Biochemist: The target is the DUF2442 domain-containing protein from Chromatiaceae, and the binder is a nanobody.
Target sequence: MDWDVKEAHVLEHGCIYVKFADGLEGKVRFQPTAYRGVFAKLRDPAEFNKLMVNGYFVTWPGELDLAPDAMHEQIEQSGEWIIH
Starting nanobody sequence: QVQLVESGGGLVQAGGSLRLSCAASGFTVSNYFNHWYRQAPGKEREWVAAIDPGDGTTHYADSVKGRFTISRDNAKNTVYLQMNSLKPEDTAVYYCNVKVRESRYYFYSYWGQGTQVTVSA

Modelled complex:
């Protein structure tokens, strides 16, 4: 898949660098309002920093996987994906 | 009520082969991302292989490329892992995994209970 994730790492709390299999790269940015529900634990920088790439998904422990197709689409359009 | 049931694990000598099966219910396997993971004693769970929805493009961890093949049978709603040229370091509990879209932002994982693979020297 073009939107398979090859690389990702934390730039700062709430901000992630991502590179895709097709060479597209960009950022994912969490708004303060995003830290609710399944994302609530990521309000803690120590939890946010546990980010990893697993099975071509950006993920956190507990198998919280960001949607790579939506991420690729938004990064392609504007260079970043903002999570509200 | 997503359910995944792994089978086909066992004891095998190095160089041997096993085929793992993951029978799925509550969803259609071809519509979702299906993965195999494994966990050796005292180690973290590691990703092994994936098959993409739709076209069925396959992906493999470097440690298993050329030896393992993930596939699916849509009529049986089952995902397989064919493991050839097995090595003692392949010894682990193998888990079937499906990733299901839960929102525009993220996927949720469902897991089977695991099947033990033991490769003797």
């Amino acid at each position: 898949m073009d939107w398979d994730v090859k690389e990702a790492h934390v730039l700062e709390h709430g901000c992630i660098y991502v590179k895709f299999a097709d060479g597209l790269e960009g950022k994912v940015r969490f708004q303060p309002t995003a830290y609710r529900g399944v994302f609530a634990k990521l309000r803690d920088p120590a939890e946010f920093n546990k980010l990893m790439v697993n099975g071509y998904f950006v993920t956190w422990p507990g198998e919280l996987d960001l949607a790579p197709d939506a991420m690729h689409e938004q990064i392609e359009q504007s260079g970043e994906w903002i999570i509200h | 009520q997503v359910q995944l049931v792994e089978s086909g694990g066992g004891l095998v000598q190095a160089g041997g082969s096993l085929r793992l099966s993951c029978a799925a219910s509550g969803f259609t396997v071809s519509n979702y991302f299906n993965h195999w993971y494994r966990q050796a004693p005292g180690k973290e769970r590691e990703w092994v292989a994936a098959i993409d929805p739709g076209d069925g493009t396959t992906h493999y961890a470097d440690s298993v490329k050329g030896r393992f093949t993930i596939s699916r049978d849509n009529a049986k709603n089952t995902v397989y892992l064919q493991m050839n040229s097995l090595k003692p370091e392949d010894t682990a509990v193998y888990y079937c995994n499906v990733k299901v879209r839960e929102s525009r932002y993220y996927f949720y994982s469902y897991w089977g209970q695991g099947t033990q693979v033991t490769v003797s020297a």
Every structure and every change in binding discussed here is computed, not measured in an experiment.

Biochemist: The first step combines Phe33→Met + His35→Gln + Tyr106→Ile + Ser109→Ala, counting residues sequentially along the chain. The first two sit in the nanobody's CDR1, the others in CDR3. What happens?

Structural biologist: The combination is predicted to be strongly deleterious, so the starting design remains the parent sequence. In the parent, Phe33 packs against the target's Trp3 and Phe57, His35 against Gly55 and Phe57, and Tyr106 against Val38, Phe39 and Leu64. Ser109 touches Glu63 and hydrogen-bonds to Asp65. The new model is too uncertain to show what replaces these contacts. Losing two aromatic rings from a largely hydrophobic surface may contribute, but the four substitutions can't be separated.

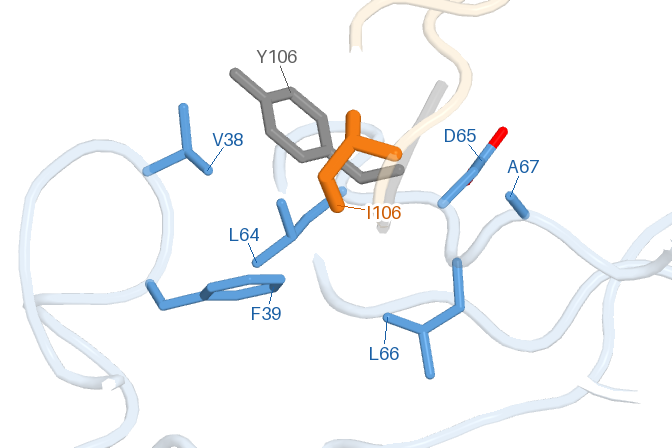
Close-up of Tyr106→Ile (old side chain gray, new one orange) with target residues Val38, Phe39, Leu64, Asp65, Leu66 and Ala67 in blue. Only one of the repeated predictions is pictured each time, with dashes for its possible hydrogen bonds; the text counts only contacts that most of the models share.

Biochemist: Next is a single substitution in CDR3, Arg104→Tyr. It trades a long positive side chain for an aromatic one with a hydroxyl.

Structural biologist: It is predicted to be beneficial and becomes the new parent sequence. Arg104 makes only glancing contact with the target's Ala67, Ala70 and Trp81. Tyr104 packs firmly on Ala70 and Trp81 and hydrogen-bonds to Glu73 and Gln74. Nearby, binder Tyr37 now packs on Asn54, and the Trp111 side chain hydrogen-bonds to the backbone of Gly62. Tyrosine probably suits this spot because it offers both a ring for the tryptophan and a polar group for its neighbors.

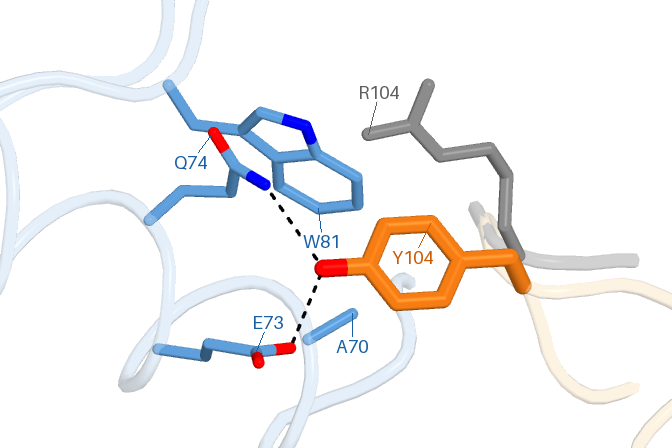
Close-up of Arg104→Tyr with target residues Ala70, Glu73, Gln74 and Trp81.

Biochemist: The following step stays in CDR3 with Phe107→Asn + Tyr108→Lys. Position 108 lies beside the target's Glu63, so does a positive charge help there?

Structural biologist: The pair is predicted to be deleterious, and the parent sequence stays. Phe107 packs on the target's Phe57, Ala67 and Pro68; Asn107 loses all of that and keeps only its backbone hydrogen bond with Asp65. Tyr108 packs on Glu63, whereas Lys108 finds no steady partner, so the hoped-for charge pairing never appears. Ser109 and Trp111 also lose hydrogen bonds, to Glu63 and Gly62, while Tyr104 gains packing on Gln74. A small polar side chain is likely a poor substitute for phenylalanine here, though the pair isn't resolved into its parts.

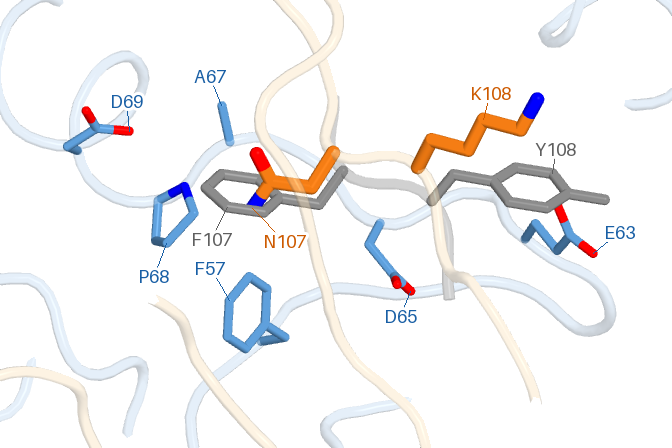
Close-up of Phe107→Asn + Tyr108→Lys with target residues Phe57, Glu63, Asp65, Ala67, Pro68 and Asp69.

Biochemist: Now Arg101→Trp + Phe107→Ile, both in CDR3. One gives up a charge for a large ring, the other a ring for a branched aliphatic chain.

Structural biologist: This is a much poorer predicted binder, and it is set aside. Arg101 forms a salt bridge with the target's Asp69; Trp101 instead packs on Leu66, Ala67 and Ala70. Ile107 keeps none of Phe107's steady contacts, not even the backbone bond with Asp65. The whole nanobody shifts: Phe33 leaves Phe57 for Tyr56 and Pro68, His35 swaps packing on Gly55 for a hydrogen bond to Tyr56, and Tyr37 loses Asn54. Trp101's new hydrophobic contacts apparently don't compensate for the lost ones.

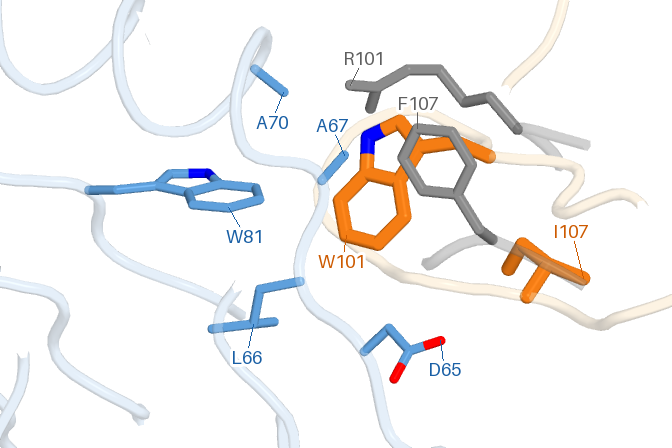
Close-up of Arg101→Trp + Phe107→Ile, the old binder laid onto the new pose, with target residues Asp65, Leu66, Ala67, Ala70 and Trp81.

Biochemist: What about Tyr104→Arg + Tyr105→Phe? The first restores the starting residue, and the second only removes a hydroxyl.

Structural biologist: It is predicted to be deleterious, so the parent sequence holds. Arg104 again only grazes Ala67, Ala70, Gln74 and Trp81 on the target, losing the packing and hydrogen bonds of Tyr104. Phe105 retains everything Tyr105 has in the parent: packing on Phe39, Trp81 and Ile83, and a backbone hydrogen bond with Ala67. Contacts of Tyr37 with Asn54, and of Tyr108 and Ser109 with Glu63, also disappear. The arginine is the likelier culprit, since the same exchange in reverse is beneficial alone, but the share of Phe105 is unknown.

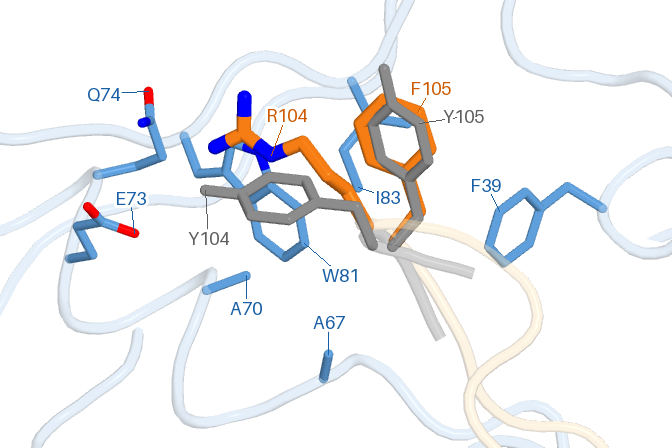
Close-up of Tyr104→Arg + Tyr105→Phe with target residues Phe39, Ala67, Ala70, Glu73, Gln74, Trp81 and Ile83.

Biochemist: Position 104 also gets a purely hydrophobic candidate, with Tyr104→Leu on its own.

Structural biologist: That substitution is predicted to be deleterious too, and it isn't kept. Leu104 has only loose contact with the target's Ala67, Ala70 and Trp81, and no hydrogen bond to Glu73 or Gln74. Some contacts appear elsewhere, such as His59 hydrogen-bonding to Asp4 and Trp47 packing on Asn54, while Tyr37, Tyr108 and Ser109 lose theirs. Leucine has neither an aromatic ring nor a polar group, which probably explains why it can't stand in for tyrosine.

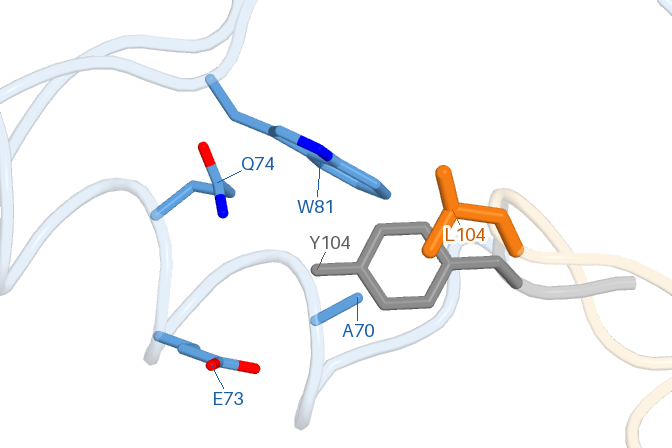
Close-up of Tyr104→Leu with target residues Ala70, Glu73, Gln74 and Trp81.

Biochemist: Next come Tyr108→Ile + Ser109→Asp, at the end of CDR3. The aspartate would sit near the target's Glu63 and Asp65, which are also negative.

Structural biologist: The pair is predicted to be beneficial and is carried forward as the parent sequence. The contacts don't explain why. Ile108 touches Val38, Glu63 and Leu64 only lightly, where Tyr108 packs on Glu63. Asp109 keeps the packing and backbone hydrogen bond with Glu63, but it replaces Ser109's hydrogen bond to Asp65 with a nearby like charge. Lys99 also loses its packing on Asp65. Neither substitution can be credited separately.

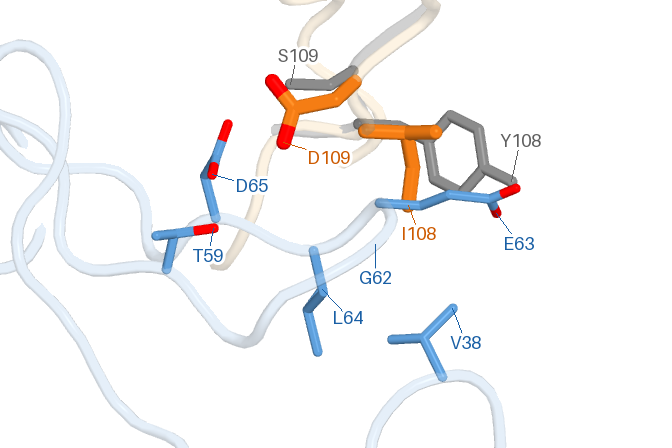
Close-up of Tyr108→Ile + Ser109→Asp with target residues Val38, Thr59, Gly62, Glu63, Leu64 and Asp65.

Biochemist: A broader step follows: His35→Gln in CDR1, His59→Ile in CDR2, and Ile108→Arg + Asp109→Tyr in CDR3.

Structural biologist: Together they make a far poorer predicted binder, and the parent sequence is unchanged. In the parent, His35 packs on the target's Gly55 and Phe57, His59 on Tyr56, and Asp109 on Glu63, while Ile108 makes light contact. No trustworthy binding mode emerges for the new version, so the cause can't be read from contacts. One possibility is that replacing both histidines weakens the packing around Gly55 and Tyr56.

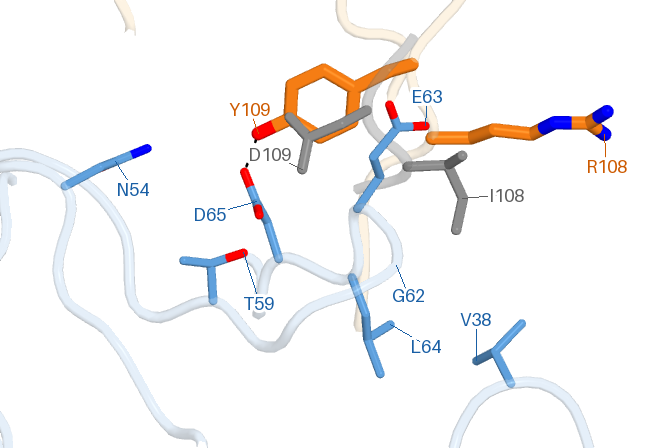
Close-up of Ile108→Arg + Asp109→Tyr with target residues Val38, Asn54, Thr59, Gly62, Glu63, Leu64 and Asp65.

Biochemist: Then four CDR3 substitutions at once: Lys99→Asn + Tyr104→Leu + Tyr105→Phe + Phe107→Ser.

Structural biologist: The set is predicted to be severely deleterious and is dropped. The model places the nanobody elsewhere on the target: Asn99 packs on Lys19, Phe105 and Ser107 lightly touch Asp22, with Ser107 also near Gly23, and Leu104 has no steady contact. Gone are the Lys99 salt bridge with Asp65, the Tyr104 contacts, and the packing of Tyr105 and Phe107. Removing a charge and a large ring together plausibly loosens the original site, but no single substitution can be blamed.

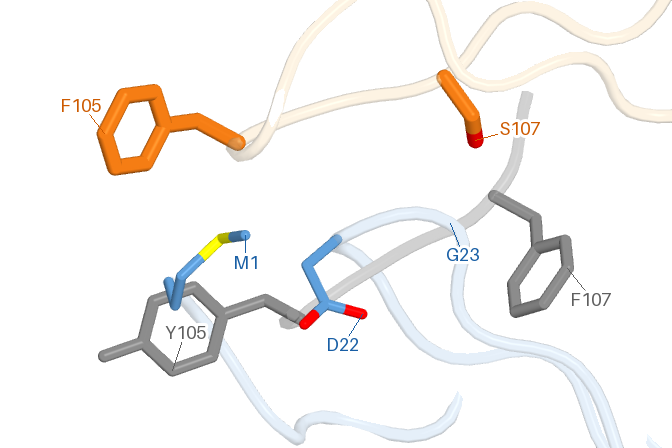
Close-up of Tyr105→Phe + Phe107→Ser, the old binder laid onto the new pose, with target residues Met1, Asp22 and Gly23.

Biochemist: How does Asp52→Pro + Tyr104→Val + Tyr106→Phe + Ile108→Leu do? Position 52 is in CDR2; the rest are in CDR3.

Structural biologist: It is a much poorer predicted binder, and the parent sequence remains. Pro52 loses a light contact with the target's Met1, and Val104 merely brushes Ala67, Ala70 and Trp81. Phe106 keeps Phe39 but trades Val38 and Leu64 for Leu66. Leu108 has no steady contact. The pose shifts as well, with Phe33 and His35 moving from Phe57 and Gly55 to Tyr56. Val104, like Leu104, lacks a ring and a polar group, which probably contributes; the other shares are unclear.

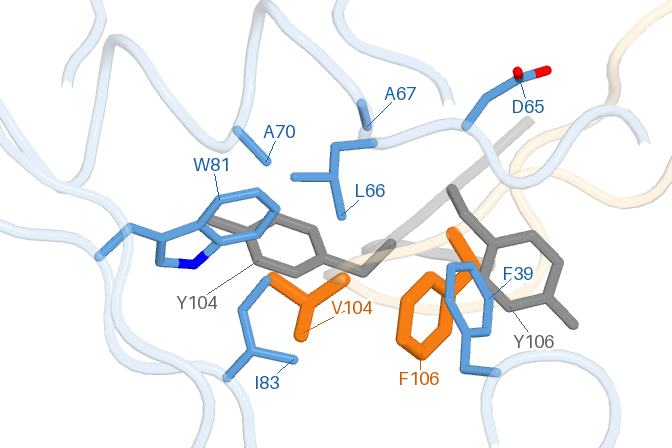
Close-up of Tyr104→Val + Tyr106→Phe with target residues Phe39, Asp65, Leu66, Ala67, Ala70, Trp81 and Ile83.

Biochemist: Tyr106→Met tests that CDR3 position alone. Methionine is hydrophobic and flexible, and the neighbors are hydrophobic too.

Structural biologist: Even alone, it is predicted to be strongly deleterious, and it isn't adopted. Tyr106 packs on the target's Val38, Phe39 and Leu64. With Met106 the model no longer settles on a dependable pose, so the replacement contacts are unknown. Hydrophobicity alone seems insufficient here; the aromatic ring probably matters.

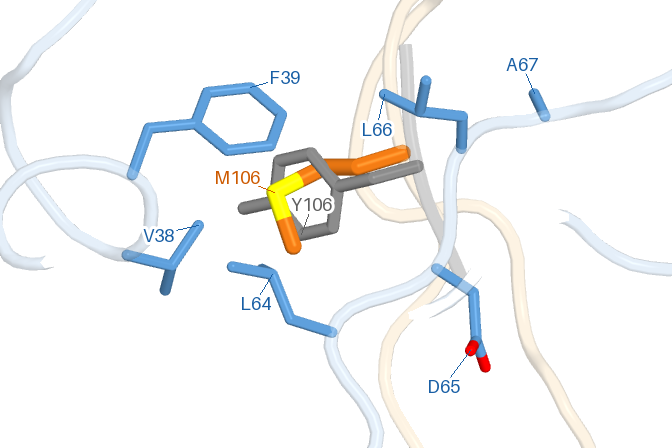
Close-up of Tyr106→Met with target residues Val38, Phe39, Leu64, Asp65, Leu66 and Ala67.

Biochemist: The next combination is Tyr32→Lys + Phe33→Tyr in CDR1, Asp55→Gly in CDR2 and Val100→Ile in CDR3.

Structural biologist: This one is predicted to be beneficial and becomes the parent sequence. Only position 33 visibly changes at the interface: Phe33 packs on the target's Trp3 and Phe57, while Tyr33 keeps Phe57 and hydrogen-bonds to Trp3. Positions 32, 55 and 100 have no steady target contact before or after. The added hydroxyl may help, but the other three substitutions could contribute indirectly.

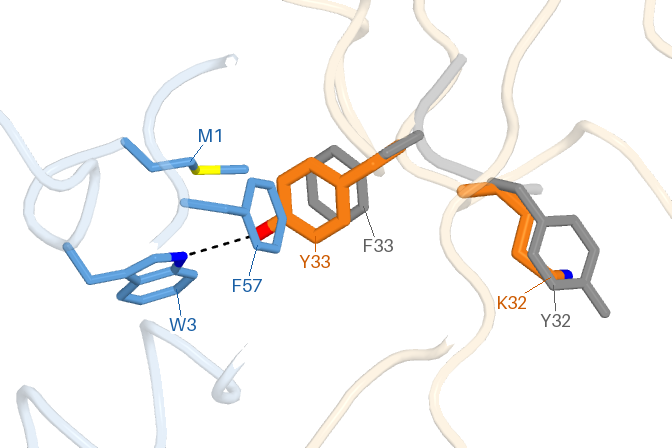
Close-up of Tyr32→Lys + Phe33→Tyr with target residues Met1, Trp3 and Phe57.

Biochemist: Now several earlier residues return together: Lys32→Tyr + Tyr33→Phe in CDR1, and Tyr104→Arg + Asp109→Ser in CDR3.

Structural biologist: The reversal is a far poorer predicted binder, so the parent sequence stands. Arg104 loses the packing and hydrogen bonds of Tyr104, keeping loose contact with the target's Ala67, Ala70, Gln74 and Trp81. Phe33 returns to packing on Trp3 and Phe57 without the hydrogen bond. Ser109 keeps its Glu63 contacts and regains a hydrogen bond to Asp65, and Asp52 loses Met1. Arg104 is a probable contributor, as it is also linked to poorer predictions earlier, but the combination hides the individual effects.

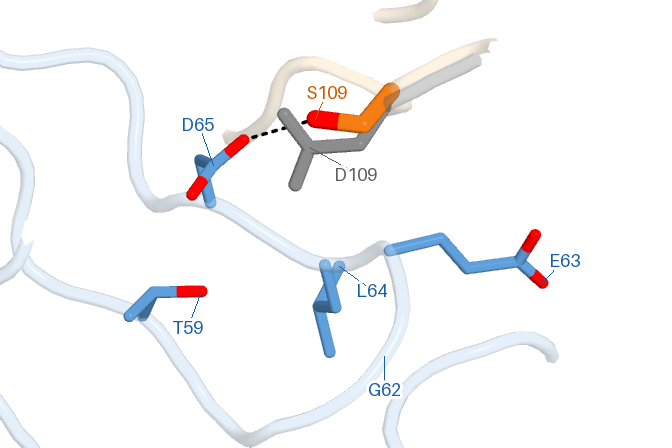
Close-up of Asp109→Ser with target residues Thr59, Gly62, Glu63, Leu64 and Asp65.

Biochemist: Next, His59→Tyr in CDR2 joins Arg101→Trp + Tyr104→Asn + Tyr105→Met in CDR3.

Structural biologist: The result is predicted to be strongly deleterious and is rejected. Tyr59 actually gains contacts, packing on the target's Gly55 and Tyr56 and hydrogen-bonding to Asp4. However, Trp101 gives up the salt bridge with Asp69 for packing on Ala67, Asp69 and Ala70, Asn104 barely reaches Ala70 and Trp81, and Met105 loses Phe39. The pose shifts, and Tyr33 moves from Phe57 to Tyr56 and Asp4. Losing two tyrosine rings from CDR3 probably outweighs the gains at position 59.

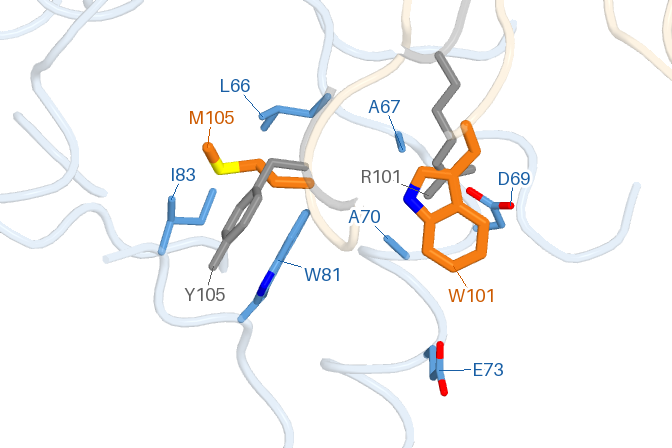
Close-up of Arg101→Trp + Tyr105→Met with target residues Leu66, Ala67, Asp69, Ala70, Glu73, Trp81 and Ile83.

Biochemist: Consider Asp52→Phe in CDR2 with Lys99→Ser + Tyr105→Leu + Asp109→Arg in CDR3. Arg109 would face the acidic patch.

Structural biologist: It is a much poorer predicted binder, and the parent sequence is retained. Arg109 does form a salt bridge with the target's Asp65, and Phe52 packs on Met1, Asp4 and Tyr56. Against that, Ser99 replaces a salt bridge to Asp65 with a hydrogen bond, Leu105 loses Ile83, His35 loses Gly55, and Trp111 loses its bond to Gly62. These mixed contacts don't account for so large a drop.

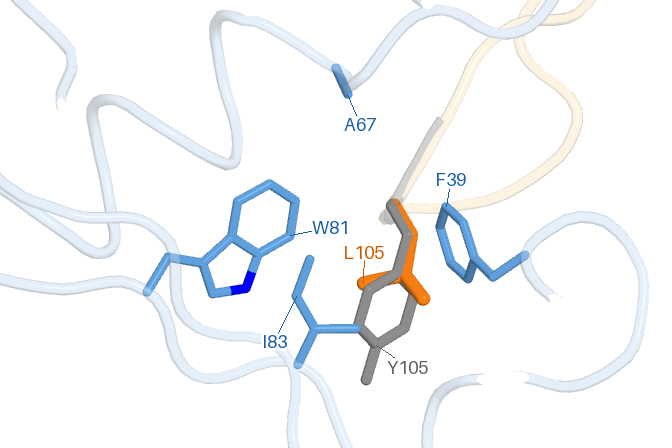
Close-up of Tyr105→Leu with target residues Phe39, Ala67, Trp81 and Ile83.

Biochemist: And Asp52→Tyr in CDR2 with Arg101→Ser + Tyr105→Glu + Phe107→Trp in CDR3?

Structural biologist: That set is predicted to be highly deleterious, and nothing is carried forward. The parent's Asp52 packs on the target's Met1, Arg101 pairs with Asp69, Tyr105 packs on Phe39, Trp81 and Ile83, and Phe107 on Phe57, Ala67 and Pro68. The new model gives no reliable placement to compare. A negative charge at 105 is an expected mismatch for that hydrophobic pocket, though the other substitutions may matter as much.

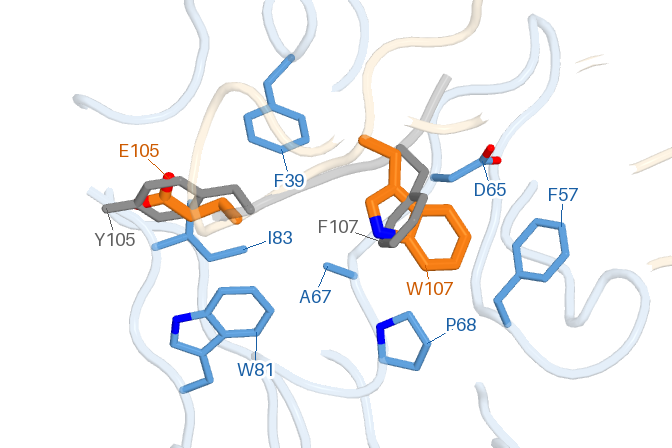
Close-up of Tyr105→Glu + Phe107→Trp with target residues Phe39, Phe57, Asp65, Ala67, Pro68, Trp81 and Ile83.

Biochemist: Asp52→Lys is a single substitution in CDR2. Asp52 lies close to the target's Asp4, so lysine reverses a like-charge pairing.

Structural biologist: Despite that logic, it is predicted to be strongly deleterious, and the parent sequence stays. Lys52 forms salt bridges with the target's Asp2 and Asp4 and packs on Tyr56, in place of Asp52's packing on Met1. Around it, Tyr33 loses its hydrogen bond to Trp3, His35 loses Gly55 and Trp47 loses Tyr56, although Tyr33 and His35 pick up Tyr56 and Tyr37 hydrogen-bonds to Asn54. The new charge pairs may come at the expense of neighboring contacts, but the contact changes don't fully explain the size of the effect.

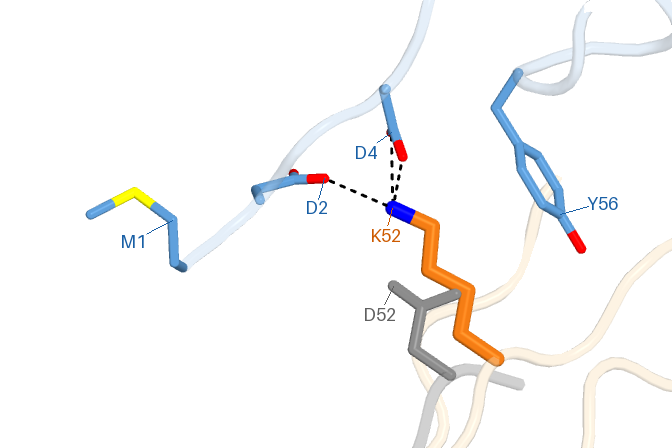
Close-up of Asp52→Lys with target residues Met1, Asp2, Asp4 and Tyr56.

Biochemist: Which sequence is the overall best?

Structural biologist: It is the parent sequence set by the step containing Phe33→Tyr, and it is a far better predicted binder than the starting design. It combines Tyr32→Lys + Phe33→Tyr + Asp55→Gly + Val100→Ile + Arg104→Tyr + Tyr108→Ile + Ser109→Asp.
Final nanobody sequence: QVQLVESGGGLVQAGGSLRLSCAASGFTVSNKYNHWYRQAPGKEREWVAAIDPGGGTTHYADSVKGRFTISRDNAKNTVYLQMNSLKPEDTAVYYCNVKIRESYYYFIDYWGQGTQVTVSA

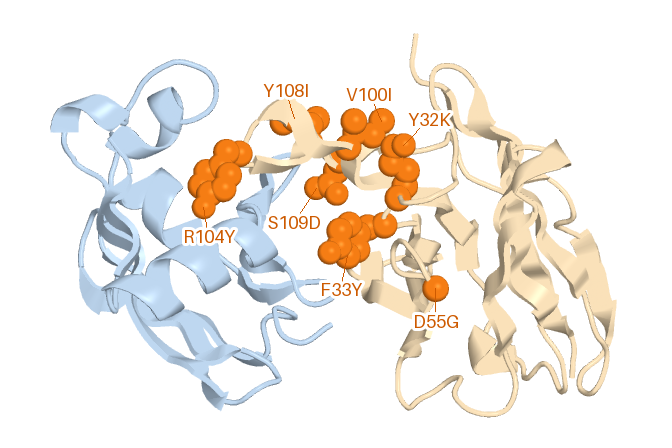
The whole final complex, with the target in pale blue, the binder in pale orange, and the side chains that differ from the start as orange spheres.

Biochemist: What does this target want from a binder?

Structural biologist: The predictions favor an aromatic CDR3. The clearest case is position 104, where tyrosine serves Ala70, Trp81, Glu73 and Gln74; arginine and leucine are each poorer in direct comparison, and valine and asparagine appear only in losing combinations. Tyr106 also looks essential against Val38, Phe39 and Leu64, since methionine alone is strongly deleterious.

Tyr105 and Phe107 appear to be anchors too, facing Phe39, Trp81 and Ile83, and Phe57, Ala67 and Pro68. Every replacement tried there loses, but always in company, so the evidence is weaker. The same caution applies to keeping Lys99 and Arg101 opposite Asp65 and Asp69, and His35 and His59 near Gly55 and Tyr56. At position 33, an aromatic residue is favored, with tyrosine possibly better than phenylalanine.

Biochemist: And what should a designer avoid?

Structural biologist: Avoid trading CDR3 rings for small, aliphatic or charged side chains, and avoid trusting charge matching alone. Lys52 gains salt bridges yet is predicted to be much worse than Asp52. Conversely, Ile108 with Asp109 is favored as a pair even though its contacts look no stronger, so that preference is best kept as an observation, not a rule.